# Nanobody design against a Pseudomonas I78 family peptidase inhibitor

The target is an I78 family peptidase inhibitor from Pseudomonas, possibly a single domain of it.

Target sequence: MTITIQPHYTDNEIVEMISDVIGLPYTDALREDVEARTLRIVRPDGPGHITTKDLRPERINLIVDDLQVIVDIKFY

Starting nanobody (VHH), numbered sequentially along the chain: QVQLVESGGGLVQPGGSLRLSCAASGISIRGKNLGWYRQAPGKQRELVARSLKDGTTAYADSVKGRFTISRDNDKSTVYLQMNSLKPEDTAVYYCNILTIDSETKRPEESWGQGTQVTVSS

The two are predicted to dock like this:
Amino acid sequence: MTITIQPHYTDNEIVEMISDVIGLPYTDALREDVEARTLRIVRPDGPGHITTKDLRPERINLIVDDLQVIVDIKFY
Amino acid sequence: QVQLVESGGGLVQPGGSLRLSCAASGISIRGKNLGWYRQAPGKQRELVARSLKDGTTAYADSVKGRFTISRDNDKSTVYLQMNSLKPEDTAVYYCNILTIDSETKRPEESWGQGTQVTVSS
């Protein structure tokens, strides 16, 4: 039996790592960068974005406003 | 304690202009995301304009070309120049600042009490 230990960041550690994206325009390039930095699945959520209703506690949601500016980071 | 106070609203005829001001105290607006929202009776509050922390601006389609957001960091004041006003611009206008709590790194929003703009003949 092989046990693999991977770095695991808590939600608060993730927020500290990427809080600098809050206040920036959302882009797909930014999403890909956040995925690479956090090793988590990332999606935008808010006006203009269609998202599923499933809950994934490790998924990063970049919350955008009507002008596509990231205003929050949530996990669901 | 952060406080935001809007001023400059009033009654104006269609085609007129107004300049709204939002004085911020208890915080520097330098490098922050600033916004103007509006809410008409019976409608949801809507985002009108943002001055982003990276120095760019963004506008709702309904106001593009007519409204201009600006800031004076030294006076801690945010402005909204509104030209070519229409009856549908009638609303209470609120300024907003988006900040990051230094300990939690979570976003926080602060809101003013609003200033009434009425566009009527």

All structures and binding outcomes here are computed, and none is measured.

## Step 1: T to V at position 104

Binder T104, in CDR3, only grazes target V15. With V here, the binder is expected to bind much less tightly than the starting design, which remains the baseline. No reliable pose emerges. So slight a contact does not explain the loss, though the threonine hydroxyl may help shape the loop.

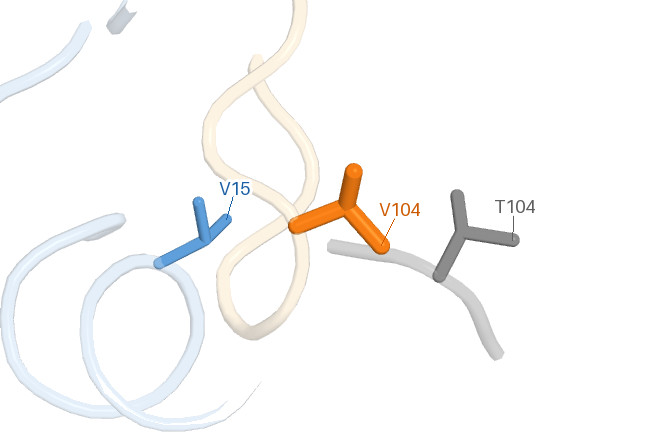
T to V at position 104, overlaid on the baseline pose near target V15, with the old side chain gray, the new one orange and target residues blue. Here and below, any dashes link polar atoms that lie close in one sampled model; some don't hold up in repeat predictions, and the text doesn't count them.

## Step 2: P to L at position 107

Binder P107, also in CDR3, rests against target I22 and D72. The mutation is predicted to be strongly destabilizing for binding and is dropped. The variant has no dependable placement on the target. Leucine is hydrophobic too, but lacks the ring that may hold this backbone in shape.

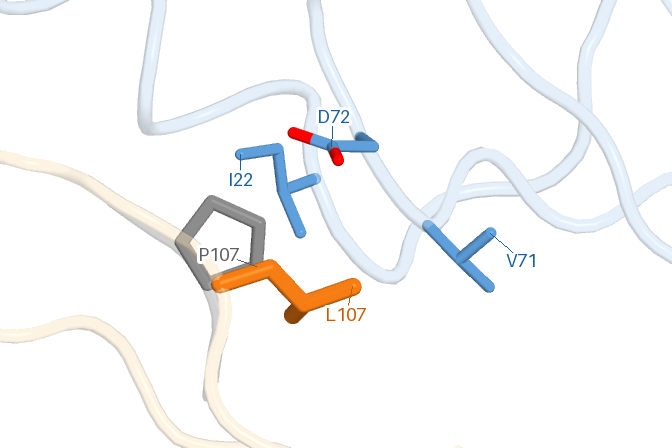
P to L at position 107, overlaid on the baseline pose near target I22, V71 and D72.

## Step 3: P to Q at position 107

A polar side chain now replaces the same proline beside target I22 and D72. In predicted binding, this is a long way behind the baseline. Again the pose is uncertain. Since greasy and polar replacements both fail, proline's rigidity or compactness probably matters.

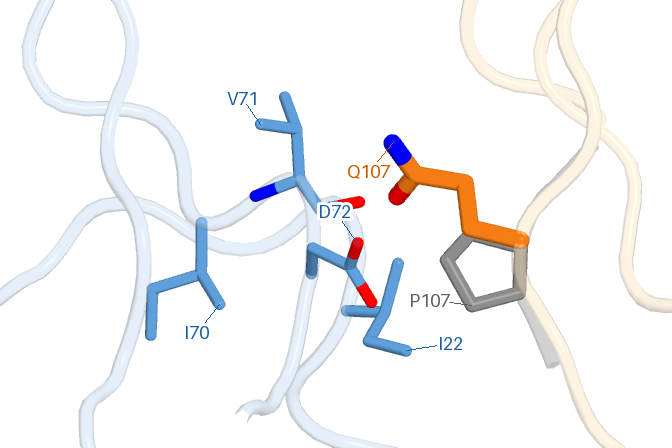
P to Q at position 107, overlaid on the baseline pose near target I22, I70, V71 and D72.

## Step 4: I to V at position 100

Binder I100, in CDR3, packs against target I22. With valine, the binder is expected to bind more tightly, and this becomes the baseline. V100 keeps the contact, and binder L98 now reaches target I22 too. Removing one carbon may let the loop settle closer.

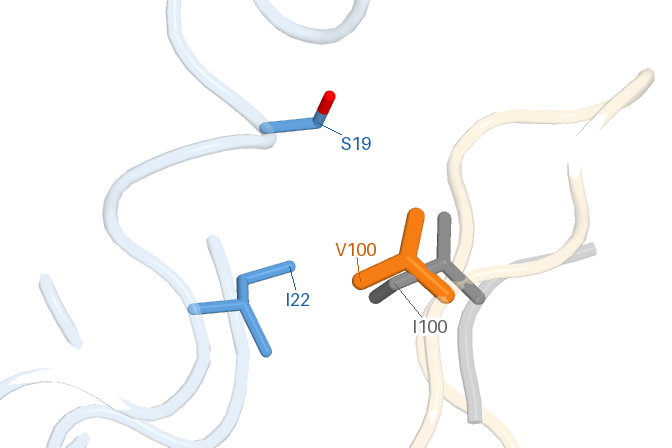
I to V at position 100, with target S19 and I22.

## Step 5: N to L at position 33

Binder N33, in CDR1, lies against target G23 and hydrogen-bonds to its backbone. The mutation is predicted to be strongly stabilizing for binding and is carried forward.

L33 gives up the hydrogen bond but touches both target G23 and V69. Binder L52 gains target L24 and binder K53 gains target I22, while binder L98 loses I22. Filling this largely nonpolar patch seems worth more than one polar bond.

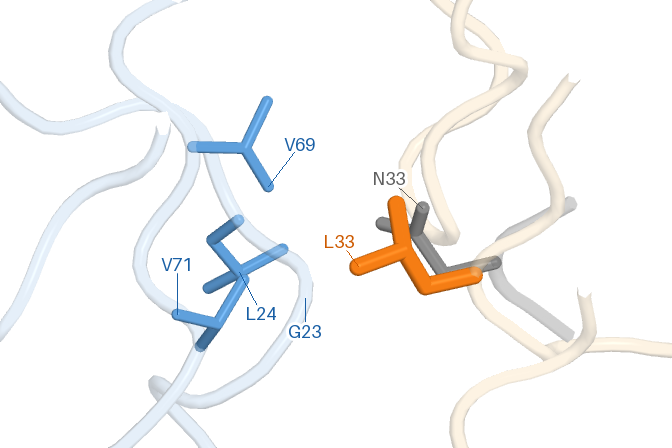
N to L at position 33, with target G23, L24, V69 and V71.

## Step 6: K to F at position 53 and D to F at position 54

In CDR2, binder K53 hydrogen-bonds to the backbone of target D20 and I22 and lies along I22, G23 and L24. Binder D54 touches target L24. In predicted binding, the pair is a major setback, and no trustworthy pose results. Phenylalanine's side chain cannot donate hydrogen bonds, and two rings may crowd the turn, but the mutations cannot be judged separately.

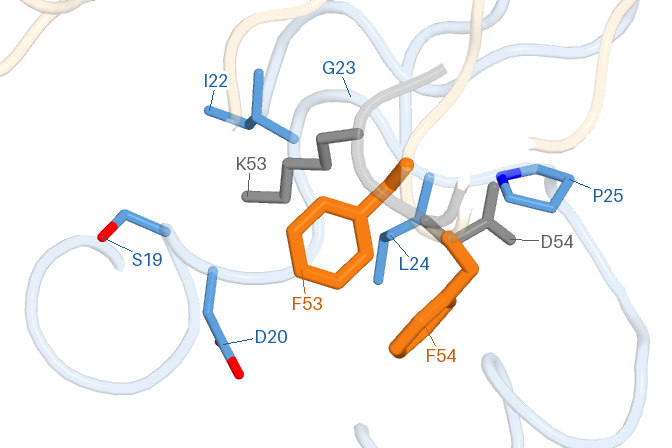
K to F at position 53 and D to F at position 54, overlaid on the baseline pose near target D20, I22, G23 and L24.

## Step 7: L to W at position 52 and R to V at position 106

Binder L52, in CDR2, contacts target L24, P25 and V69. Binder R106, in CDR3, touches target V15, forms a salt bridge with D72 and hydrogen-bonds to the I73 backbone. With both mutations, the binder is expected to bind far less tightly, so neither is kept. The complex is not confidently modelled. Tryptophan may be too bulky, and valine cannot make arginine's polar bonds; either could be responsible.

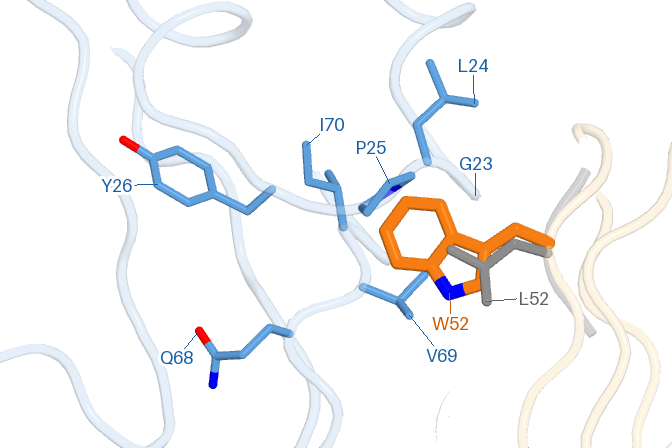
L to W at position 52, overlaid on the baseline pose near target L24, P25 and V69.

## Step 8: Y to D at position 59

Binder Y59, in CDR2, just brushes target L67. The mutation is predicted to be neutral for binding, and the baseline stays. D59 is equally marginal, suggesting that this position contributes little.

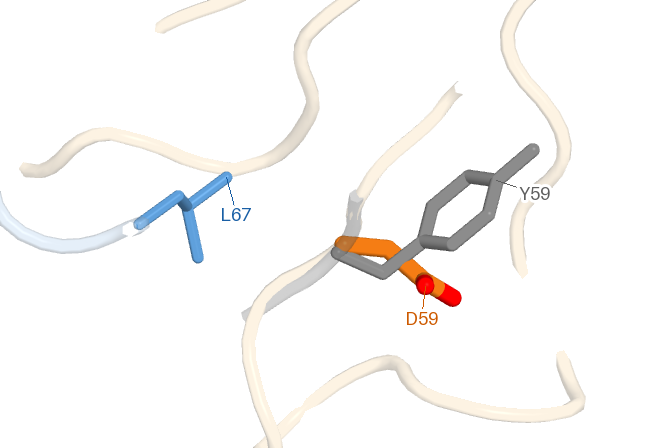
Y to D at position 59, with target L67.

## Step 9: T to A at position 99 and K to F at position 105

In CDR3, binder T99 has no lasting target contact, and binder K105 rests on target E16. In predicted binding, the pair is an improvement and becomes the baseline.

A99 still makes no steady contact. F105 spreads across V15, E16 and S19 on the target helix, and binder R106 gains a hydrogen bond to target N12. The broader coverage may help, but an indirect effect of A99 on the loop is also possible.

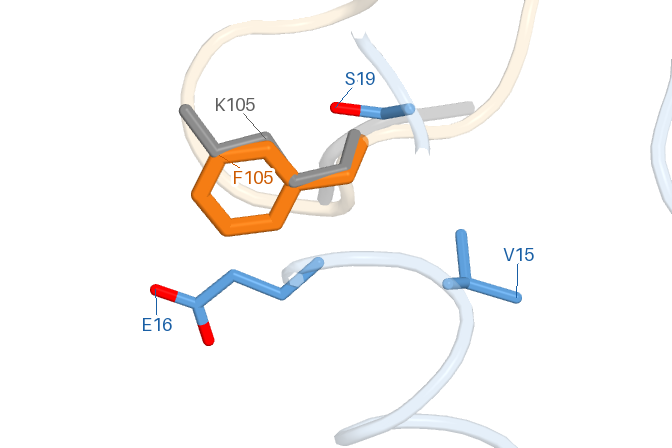
K to F at position 105, with target V15, E16 and S19.

## Step 10: D to A at position 54

Binder D54 sits against target L24. With alanine, the binder is expected to bind less tightly, so D54 stays. A54 loses that contact, and binder K53 loses both its packing on target I22 and a backbone-to-backbone hydrogen bond with target G23. Aspartate probably supports the turn that positions K53.

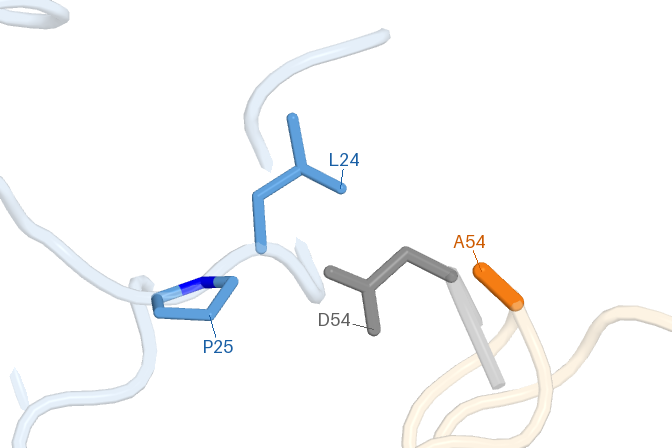
D to A at position 54, with target L24 and P25.

## Step 11: L to N at position 52

Binder L52 spans target L24, P25 and V69. The mutation is predicted to leave binding about the same and is not adopted. N52 keeps only P25, while binder R50 picks up target V69, perhaps compensating.

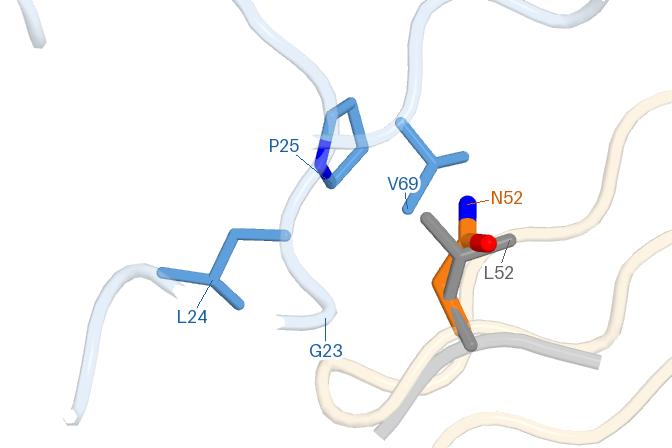
L to N at position 52, with target G23, L24, P25 and V69.

## Step 12: F to I at position 105

Binder F105 covers target V15, E16 and S19. In predicted binding, isoleucine is a step backward and is discarded. I105 retains V15 and E16 but misses S19. Its branching close to the backbone may fit the loop or the helix surface poorly.

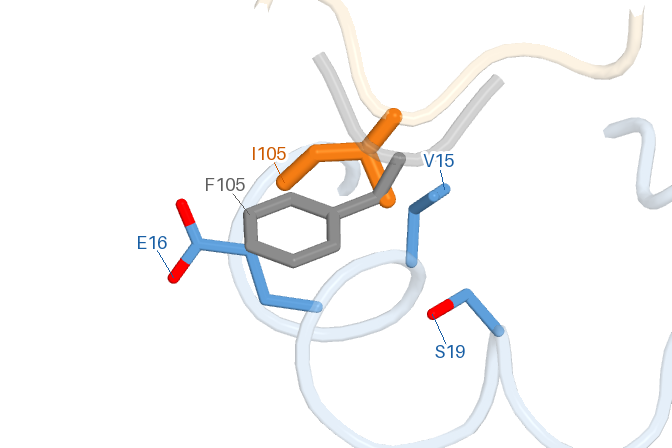
F to I at position 105, with target V15, E16 and S19.

## Step 13: D to M at position 54 and F to N at position 105

Binder D54 contacts target L24, and binder F105 contacts target V15, E16 and S19. With both replaced, the binder is expected to bind less tightly, and the baseline holds.

M54 hardly reaches L24, and N105 keeps only E16. Binder L52 loses target L24, and binder K53 again loses its backbone bond to target G23. That echoes step 10, although either mutation could contribute.

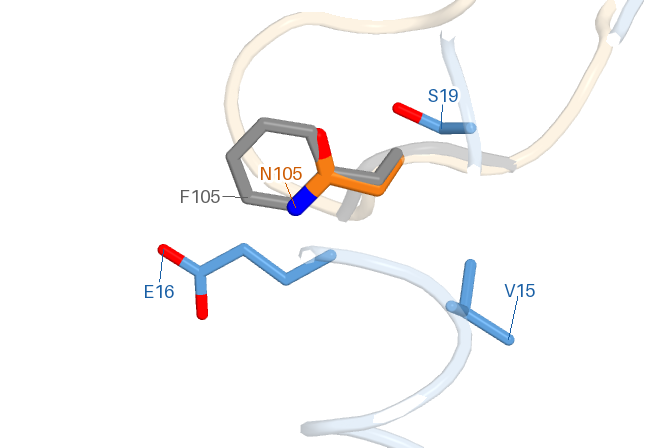
F to N at position 105, with target V15, E16 and S19.

## Step 14: F to A at position 105

This mutation removes the binder ring that lies over target V15, E16 and S19. It is predicted to be neutral for binding, and F105 is retained.

A105 still touches V15 and E16, and binder R106 trades its hydrogen bond to target N12 for one to the target I73 backbone. The ring therefore looks dispensable, and losing S19 cannot alone explain the isoleucine result. Side-chain shape is a likelier cause.

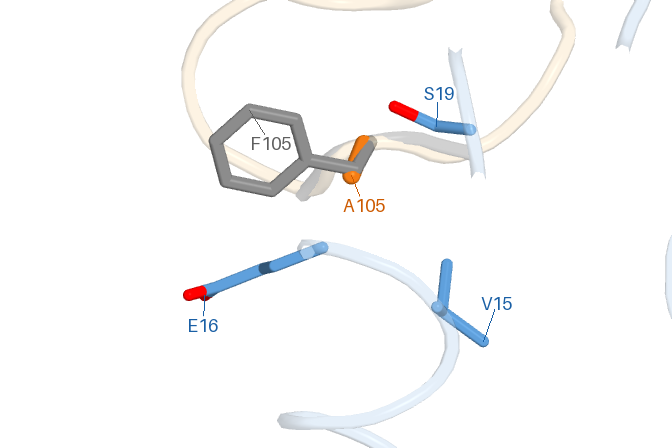
F to A at position 105, with target V15, E16 and S19.

## Step 15: L to P at position 33 and Y to F at position 59

Binder L33 packs against target G23 and V69, while binder Y59 skims target L67. In predicted binding, the pair falls far below the baseline and is dropped.

P33 loses V69, and F59 remains peripheral. Binder L52 loses target L24 and binder K53 loses target I22, which binder L98 regains, reversing the shifts of step 5. Since position 59 tolerates aspartate, proline is the likelier cause, though it is not tested alone.

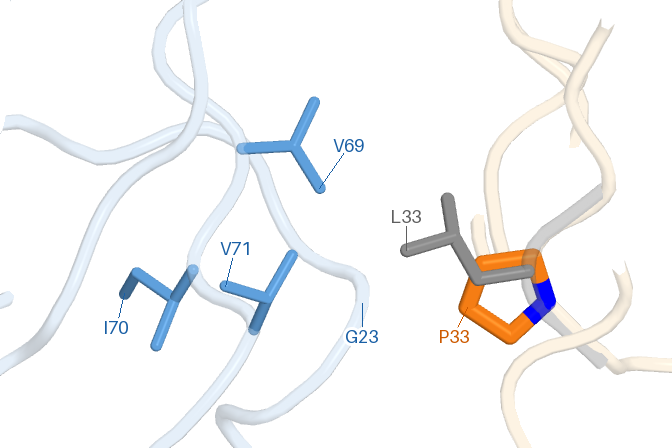
L to P at position 33, with target G23, V69, I70 and V71.

## Step 16: L to W at position 52 and R to Y at position 106

Binder L52 touches target L24, P25 and V69. In this baseline, binder R106 hydrogen-bonds to target N12 and rests on V15. With both mutations, the binder is expected to bind much less tightly, and no convincing pose appears. As in step 7, adding tryptophan and losing arginine come together, so their effects remain entangled.

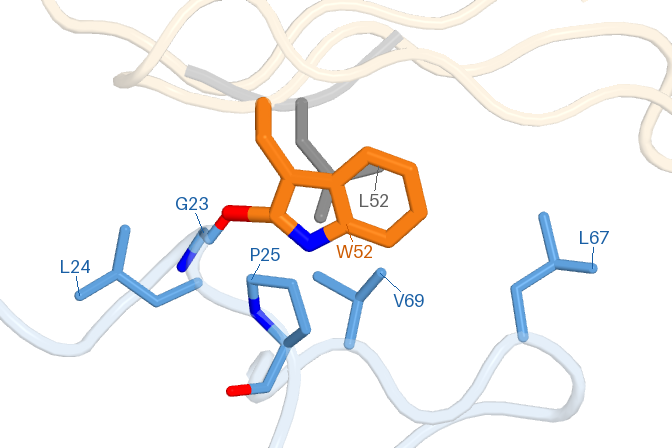
L to W at position 52, with target L24, P25, L67 and V69.

## Step 17: L to M at position 52

Flexible methionine replaces the binder leucine that contacts target L24, P25 and V69. The predicted effect on binding is neutral, leaving the baseline unchanged. M52 keeps P25 and V69, and binder R50 also reaches V69. The lost L24 contact appears to matter little.

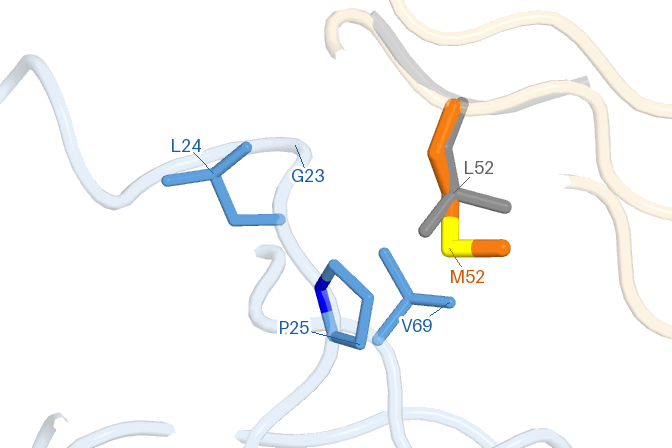
L to M at position 52, with target G23, L24, P25 and V69.

## Step 18: L to R at position 98

Binder L98, in CDR3, packs against V71 on a target strand. In predicted binding, arginine is a loss, so leucine stays. R98 still touches V71 and adds a hydrogen bond to its backbone. That bond probably does not repay the cost of placing a charge among nonpolar residues.

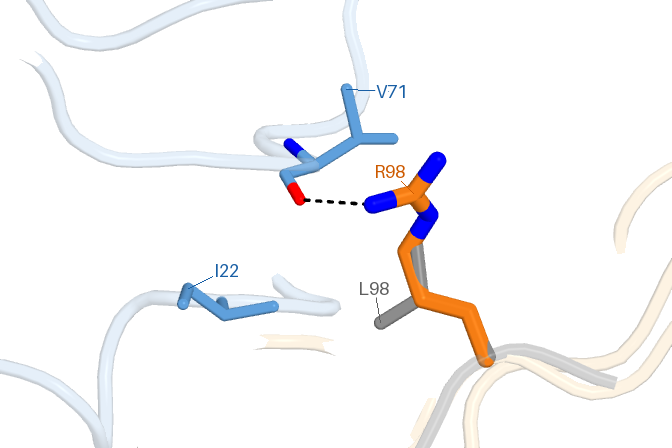
L to R at position 98, with target I22 and V71.

## Step 19: L to R at position 52

A charged side chain replaces binder L52 beside target L24, P25 and V69. With arginine, the binder is expected to bind about as tightly, and the baseline stays. R52 contacts P25 and V69, plausibly through its hydrocarbon stem, with the charge left exposed.

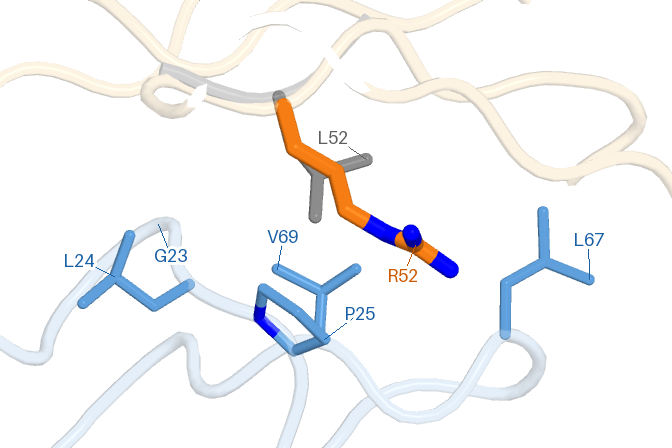
L to R at position 52, with target G23, L24, P25, L67 and V69.

## The resulting design and what the target favors

The best design comes from step 9. It carries N to L at position 33, T to A at position 99, I to V at position 100 and K to F at position 105. It is predicted to bind far better than the start, with a confidently modelled interface.

Final sequence: QVQLVESGGGLVQPGGSLRLSCAASGISIRGKLLGWYRQAPGKQRELVARSLKDGTTAYADSVKGRFTISRDNDKSTVYLQMNSLKPEDTAVYYCNILAVDSETFRPEESWGQGTQVTVSS

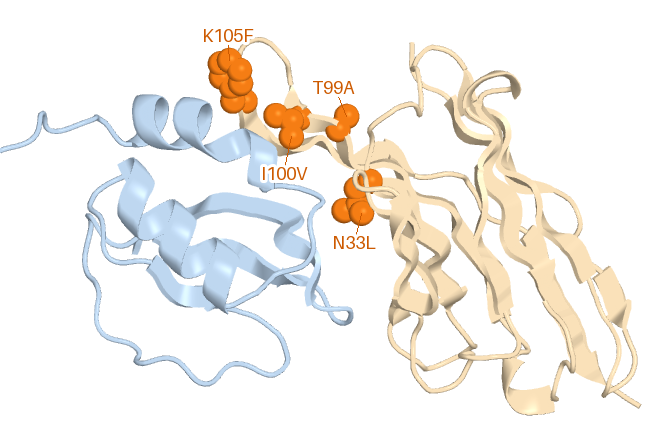
The final complex, with the target pale blue, the binder pale orange and side chains that differ from the start as orange spheres.

The predictions favor compact nonpolar side chains against the target's I22 to P25 loop and its V69 and V71 strand. Binder L33 gives the largest gain, L98 covers target V71, and V100 and P107 meet target I22.

Polar contacts surround this patch. Binder K53 bonds to the target loop's backbone, apparently supported by binder D54, and binder R106 reaches target N12. Neither K53 nor R106 is mutated alone, so their importance is inferred. Binder R50 pairs with target D65, and binder L47 and A58 cover target L67, but none of these is varied.

There is latitude at binder position 52 (L, N, M or R), position 59 (Y or D) and position 105 (F or A). The predictions argue against replacing binder P107 or D54, and against V at 104, I at 105 and R at 98. Proline at 33, tryptophan at 52 and phenylalanines at 53 and 54 are also best avoided, although that evidence comes only from paired mutations.